Reviewing a minibinder for phosphoribosyl-ATP pyrophosphatase

The starting design is a 75-residue minibinder that lays two helices against the helical surface of its target, a phosphoribosyl-ATP pyrophosphatase from Chloroflexales. All structures here are computed, and every effect on binding is a judgment drawn from the predicted interface, not a measurement.

Target: MHQRNQQRVQSNVADQDQQAPPSYTAKLLAGGVDRIAKKVGEEAAEVIIAAKNRNSDELVYEVADLIYHTLVLLEDQQIALESVWKELERRASHTP

Starting design: SNWWSLSPDQQARVLAIGRRFMSQLETASQDVFRQARAAGDDDEENARLDRLLKRKIAPWLKRAMREIREVAAEN

Predicted starting complex, target first:
Amino acid sequence: MHQRNQQRVQSNVADQDQQAPPSYTAKLLAGGVDRIAKKVGEEAAEVIIAAKNRNSDELVYEVADLIYHTLVLLEDQQIALESVWKELERRASHTP
Amino acid sequence: SNWWSLSPDQQARVLAIGRRFMSQLETASQDVFRQARAAGDDDEENARLDRLLKRKIAPWLKRAMREIREVAAEN
């Protein structure tokens, strides 16, 4: 029995004709890892396309989009961004 | 030049730039995620926040990359 989620689903169905749709980010988080990971892959492809077009402003925009969707993925997986930074610091401390 | 061609002082400055960028990302994204969960179905406010995050991330990235290039150019 999915008490909290069942109540929200039933309420949303009962109110759908007069209720604003959920935010883009709320829809991503509700969709879970498969939906979020698909978006990460799609944005990564847009980065590749922008790089091949040699358009610097487009490339920066698409990288920002990729960064945002990666942050949504980390939130879904309950991983603090600090953990990613600590891994980068670990790698930066090793001398080849 | 690569990371290992930088002096220890240059490396510390690059890490500080990166930590600032990561802190900016963390603060902004957590505000968006908190509001999205608390607000429920308020799509217009969340869409506005999502656009602002993207408009903030891109400028923050450009600034961080410019600052890193400036540190490296001191070689």

The binder's W3 and W4 sit near the target's C-terminal tail, around A92. Its first helix runs across target W85, L81, I67 and L71, and forms salt bridges with E82, E89 and E75. Its second helix touches target V60, V63, A64 and I67. All swaps are in the binder, and the starting design is the initial running best.

The first variant swaps L to A at position 25, G to N at position 40 and D to E at position 50. L25 packs against target I67 and L71, G40 grazes target P22 and S23, and D50 has no steady partner. The variant ranks far lower, with no reliable placement on the target. Shrinking the leucine may leave a gap in the hydrophobic interface, though the swaps cannot be judged separately.

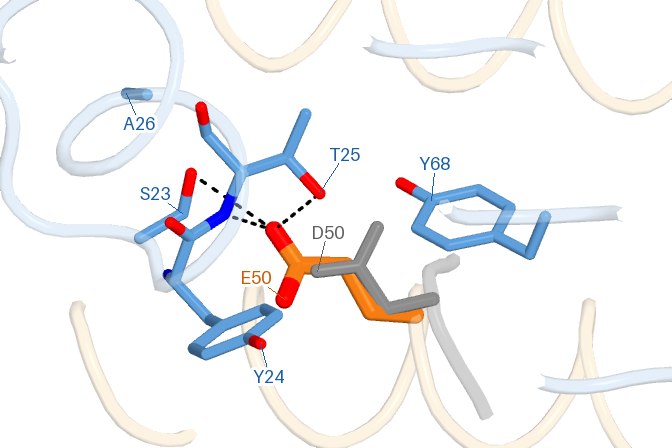
D to E at position 50 near target S23, T25 and Y68, with the old side chain gray, the new one orange and target residues blue. In every panel, a dashed line is a polar contact in that particular model; the text counts only contacts that most of the models share.

Next come G to I at position 18, M to F at position 22 and D to G at position 41. G18 hardly reaches target W85, M22 lies against target L81 and W85, and D41 brushes target P21. This is a better predicted binder, and it becomes the running best. The binder shifts, I18 rests on target W85, and F22 extends to target V84 and L88, while G41 makes no steady contact. Fuller cover of this hydrophobic patch plausibly helps, but the credit belongs to the set.

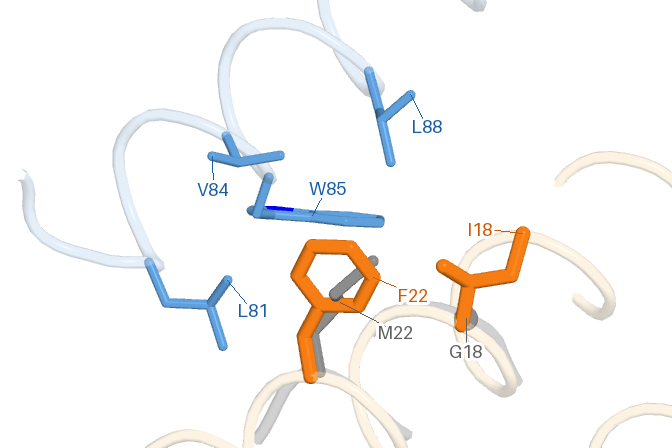
M to F at position 22 and G to I at position 18, with target L81, V84, W85 and L88.

Another variant takes L to M at position 25 and L to R at position 61. L25 now touches target I67, L71 and L81, and L61 touches target V63. It is expected to be a much weaker binder, and no dependable pose emerges. Methionine may fit less snugly, or arginine may bring charge to a nonpolar spot.

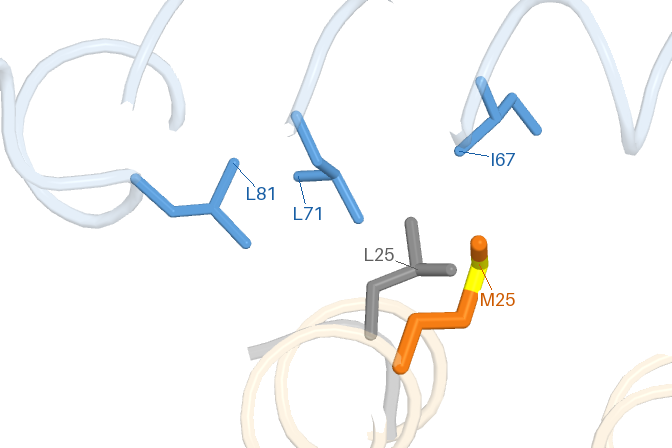
L to M at position 25, with target I67, L71 and L81.

D to E at position 50 returns, this time with L to V at position 53. In the running best, D50 hydrogen-bonds to target T25 and Y68, and L53 leans on that same tyrosine. The pair ranks higher and is carried forward. E50 hydrogen-bonds to target S23 and T25, including the T25 backbone, and packs against Y24 and T25. V53 still meets target Y68, and binder K54 gains a salt bridge to target D65. The second helix may be better seated, through either swap or both.

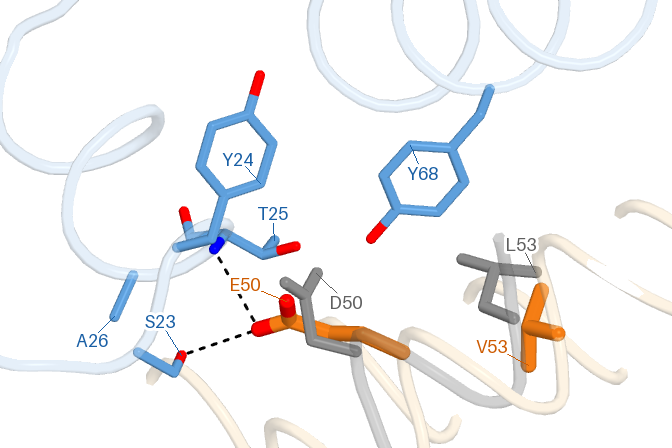
D to E at position 50 and L to V at position 53, with target S23, Y24, T25 and Y68.

A single swap, L to Y at position 15, replaces a leucine lying against target W85 and A92. The result is a far poorer predicted binder. Tyrosine keeps those partners and adds a hydrogen bond to the target's A92 backbone, so the contacts do not explain the drop.

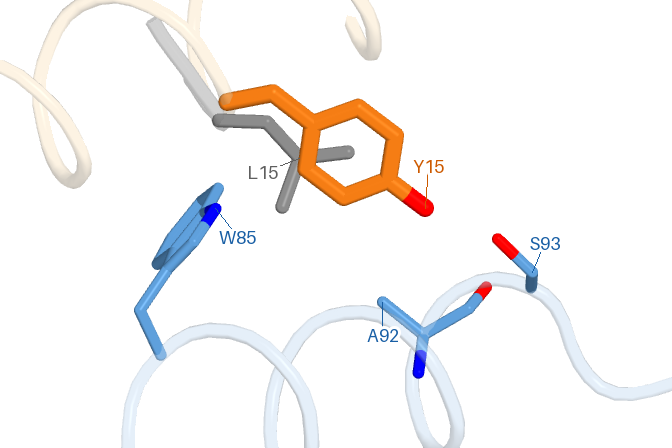
L to Y at position 15, with target W85, A92 and S93.

K to R at position 54 changes a lysine that pairs with target D65 and rests on target Y68. This variant is expected to be a stronger binder and takes over as the running best. Arginine holds both contacts and also reaches target Y24. Its flat, charged tip probably suits a site that offers an acid alongside aromatic rings.

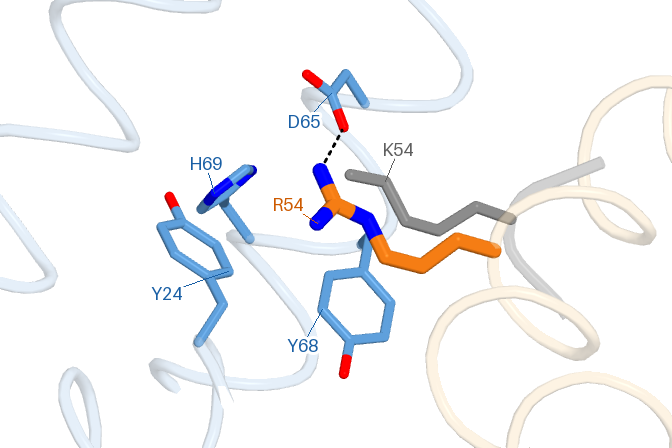
K to R at position 54, with target Y24, D65 and Y68.

E to K at position 26 reverses the charge of a residue touching target L81. It ranks lower. The lysine forms a salt bridge with target E82, but binder Q30 loses its hydrogen bond to target E75 and binder E50 stops packing on target T25. The new charge pair apparently does not repay those losses.

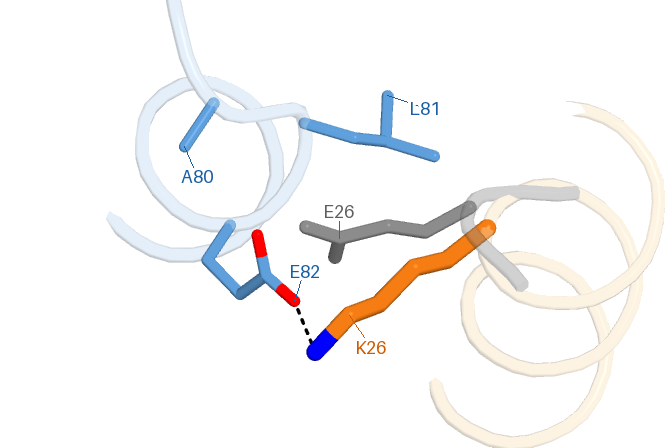
E to K at position 26, with target A80, L81 and E82.

The next variant combines R to F at position 19, S to M at position 29 and F to T at position 33. R19 lies on target W85, S29 just reaches target L71, and F33 nestles among target T25, L71, V72 and E75. Predicted binding is far weaker, and the binder cannot be placed with confidence. Losing the large ring at position 33 is a plausible cause, though not an isolated one.

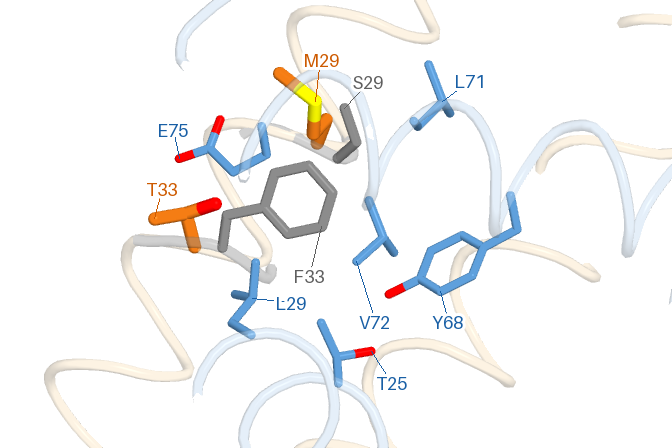
F to T at position 33 and S to M at position 29, overlaid on the earlier pose with target T25, L71, V72 and E75.

L to R at position 25 is then paired with F to L at position 33. The original side chains flank target L71, with L25 also meeting target I67 and L81, and F33 meeting target T25, V72 and E75. The variant ranks far lower and has no trustworthy pose. Burying a charge among nonpolar residues is likely costly, and leucine may underfill the space left by the ring.

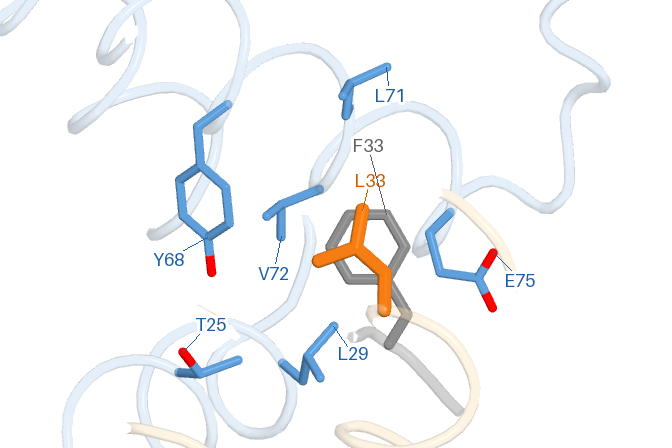
F to L at position 33, with target T25, L71, V72 and E75.

F to M at position 22 and R to K at position 54 restore two starting residues. F22 covers target L81, V84, W85 and L88, while R54 engages target Y24, D65 and Y68. This is a much poorer predicted binder. Methionine touches the same residues as the ring, but lysine loses target Y24. That fits arginine's earlier advantage, although looser packing at position 22 may contribute.

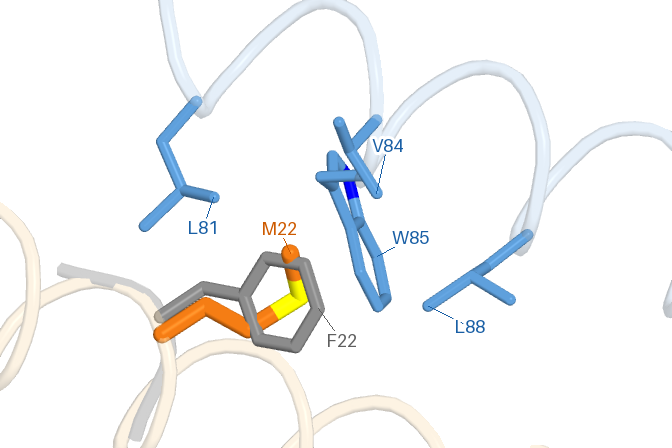
F to M at position 22, with target L81, V84, W85 and L88.

Another pairing is F to I at position 33 and D to E at position 43. F33 sits in its pocket by target L71 and V72, and D43 touches target P22. The ranking falls sharply. E43 keeps its contact, but I33 retains only target E75, and binder Q30 loses its hydrogen bond to that residue. A short, branched side chain seems unable to span the pocket.

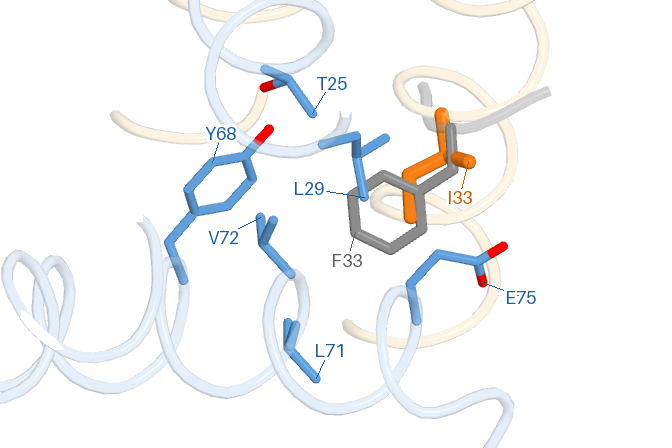
F to I at position 33, with target T25, L71, V72 and E75.

R to V at position 19, G to L at position 40 and K to R at position 62 arrive together. R19 rests on target W85, G40 has no steady partner, and K62 touches target V60. The variant is expected to be a far weaker binder. V19 still meets target W85, L40 finds no partner, and R62 adds a salt bridge to target D57. Binder L15 and I18, however, both come off target W85, which may account for the loss.

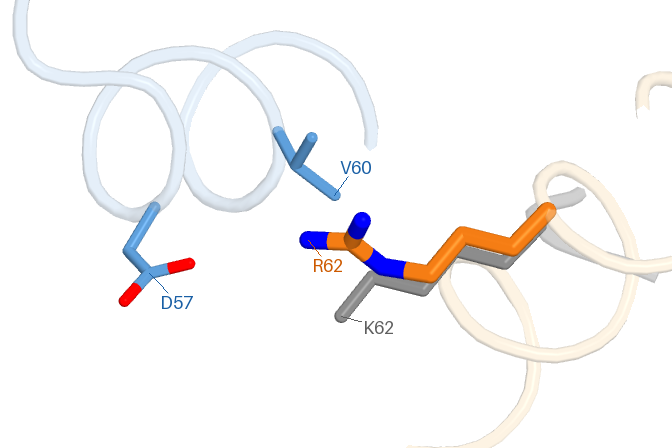
K to R at position 62, with target D57 and V60.

The following variant makes W to F at position 4, E to I at position 44 and L to K at position 61. W4 packs against target H94, T95 and P96, E44 has no regular contact, and L61 skims target V63 and I67. It ranks much lower, with its placement uncertain. A smaller ring at the tail or a charge near the nonpolar surface could be responsible.

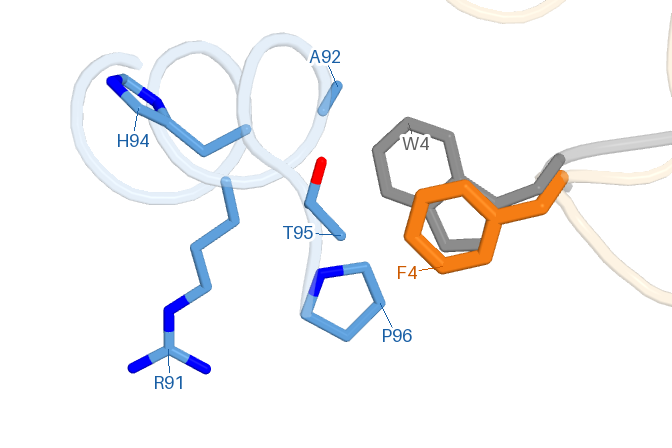
W to F at position 4, overlaid on the earlier pose with target H94, T95 and P96.

E to D at position 50 shortens the acid that packs against target Y24 and T25 and hydrogen-bonds to T25. The ranking is essentially unchanged, and the running best keeps glutamate. Aspartate preserves the hydrogen bonds to the target's T25 side chain and backbone, suggesting that these matter more than length.

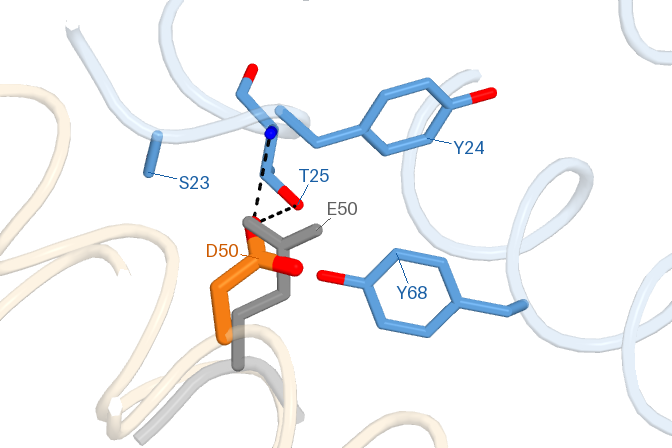
E to D at position 50, with target S23, Y24, T25 and Y68.

R to P at position 54 replaces the arginine that contacts target Y24, D65 and Y68. Proline makes a far poorer predicted binder. Of those partners it keeps only Y68, giving up the salt bridge, and it may also strain the helix.

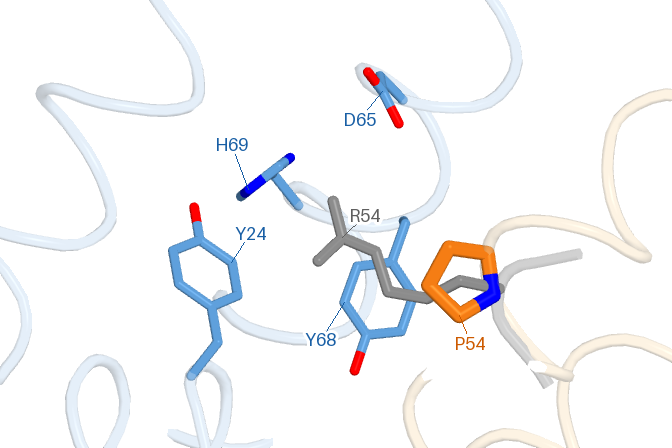
R to P at position 54, with target Y24, D65 and Y68.

A further variant carries D to Y at position 43, I to L at position 57 and A to I at position 58. D43 touches target P22, I57 packs against target A64, I67 and Y68, and A58 lightly meets target V60 and A64. It ranks far lower. Y43 spreads along the target's loop from A20 to S23, and I58 packs against target V60, Y61 and A64. Yet L57 loses target I67 and binder R54 loses target Y24, so the added bulk may displace more useful contacts.

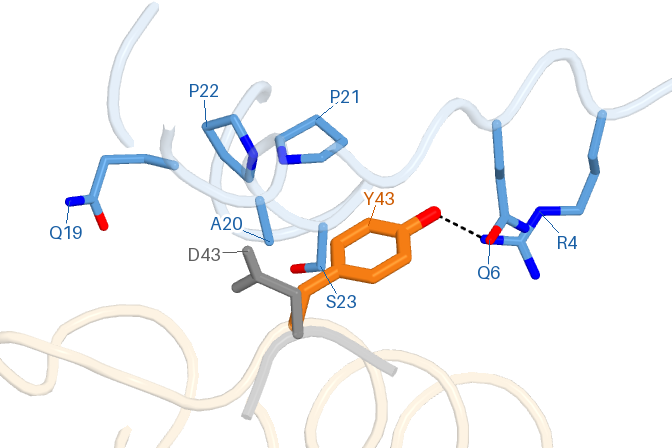
D to Y at position 43, with target A20, P21, P22 and S23.

E to K at position 50 puts a positive charge in place of the acid that hydrogen-bonds to target T25. Binding is predicted to be much weaker. K50 has no steady contact, the binder shifts, and its R54 leaves target Y24. Unlike either acid, lysine's charged tip cannot accept a hydrogen bond, which probably costs the hold on the start of this target helix.

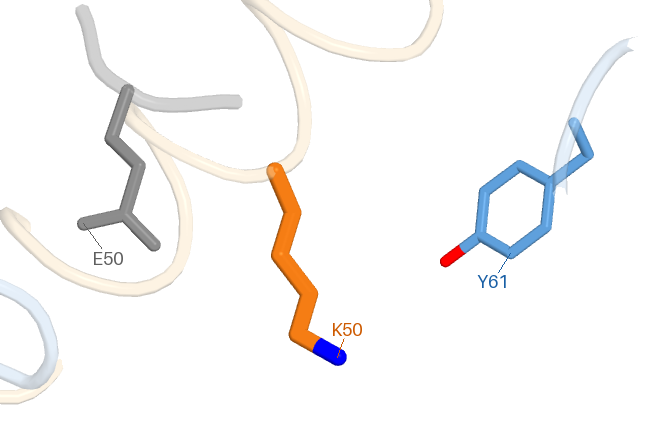
E to K at position 50, with the old binder overlaid on the new pose near target Y61.

The best design overall is the running best that introduced arginine at position 54. It carries I18, F22, G41, E50, V53 and R54, ranks far higher than the start, and has a confidently predicted interface.

Final design: SNWWSLSPDQQARVLAIIRRFFSQLETASQDVFRQARAAGGDDEENARLERLVRRKIAPWLKRAMREIREVAAEN

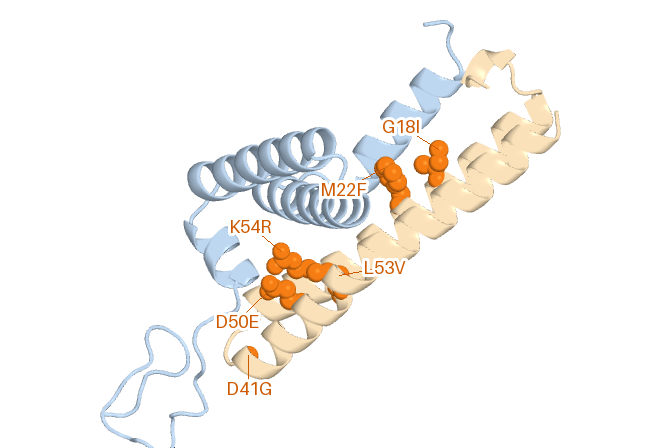
The whole final complex, with the target pale blue, the binder pale orange and side chains that differ from the start as orange spheres.

The predictions favor a binder that covers the target's hydrophobic surface with closely fitted side chains. That means L15, I18 and F22 around target W85, L25 against target I67, L71 and L81, F33 by target L71 and V72, and I57 over target A64 and I67. Apart from position 15, this support comes from grouped swaps, so individual contributions remain uncertain.

The clearest preferences are polar: either acid at binder position 50 to accept hydrogen bonds from target T25, and arginine at position 54 to join target D65 with Y24 and Y68. The predictions argue against lysine at 26 or 50, proline at 54 and tyrosine at 15, and more tentatively against smaller side chains at 33 or replacing the leucines at 25 and 61. An extra salt bridge or a wider footprint is not favored when established contacts are lost along the way.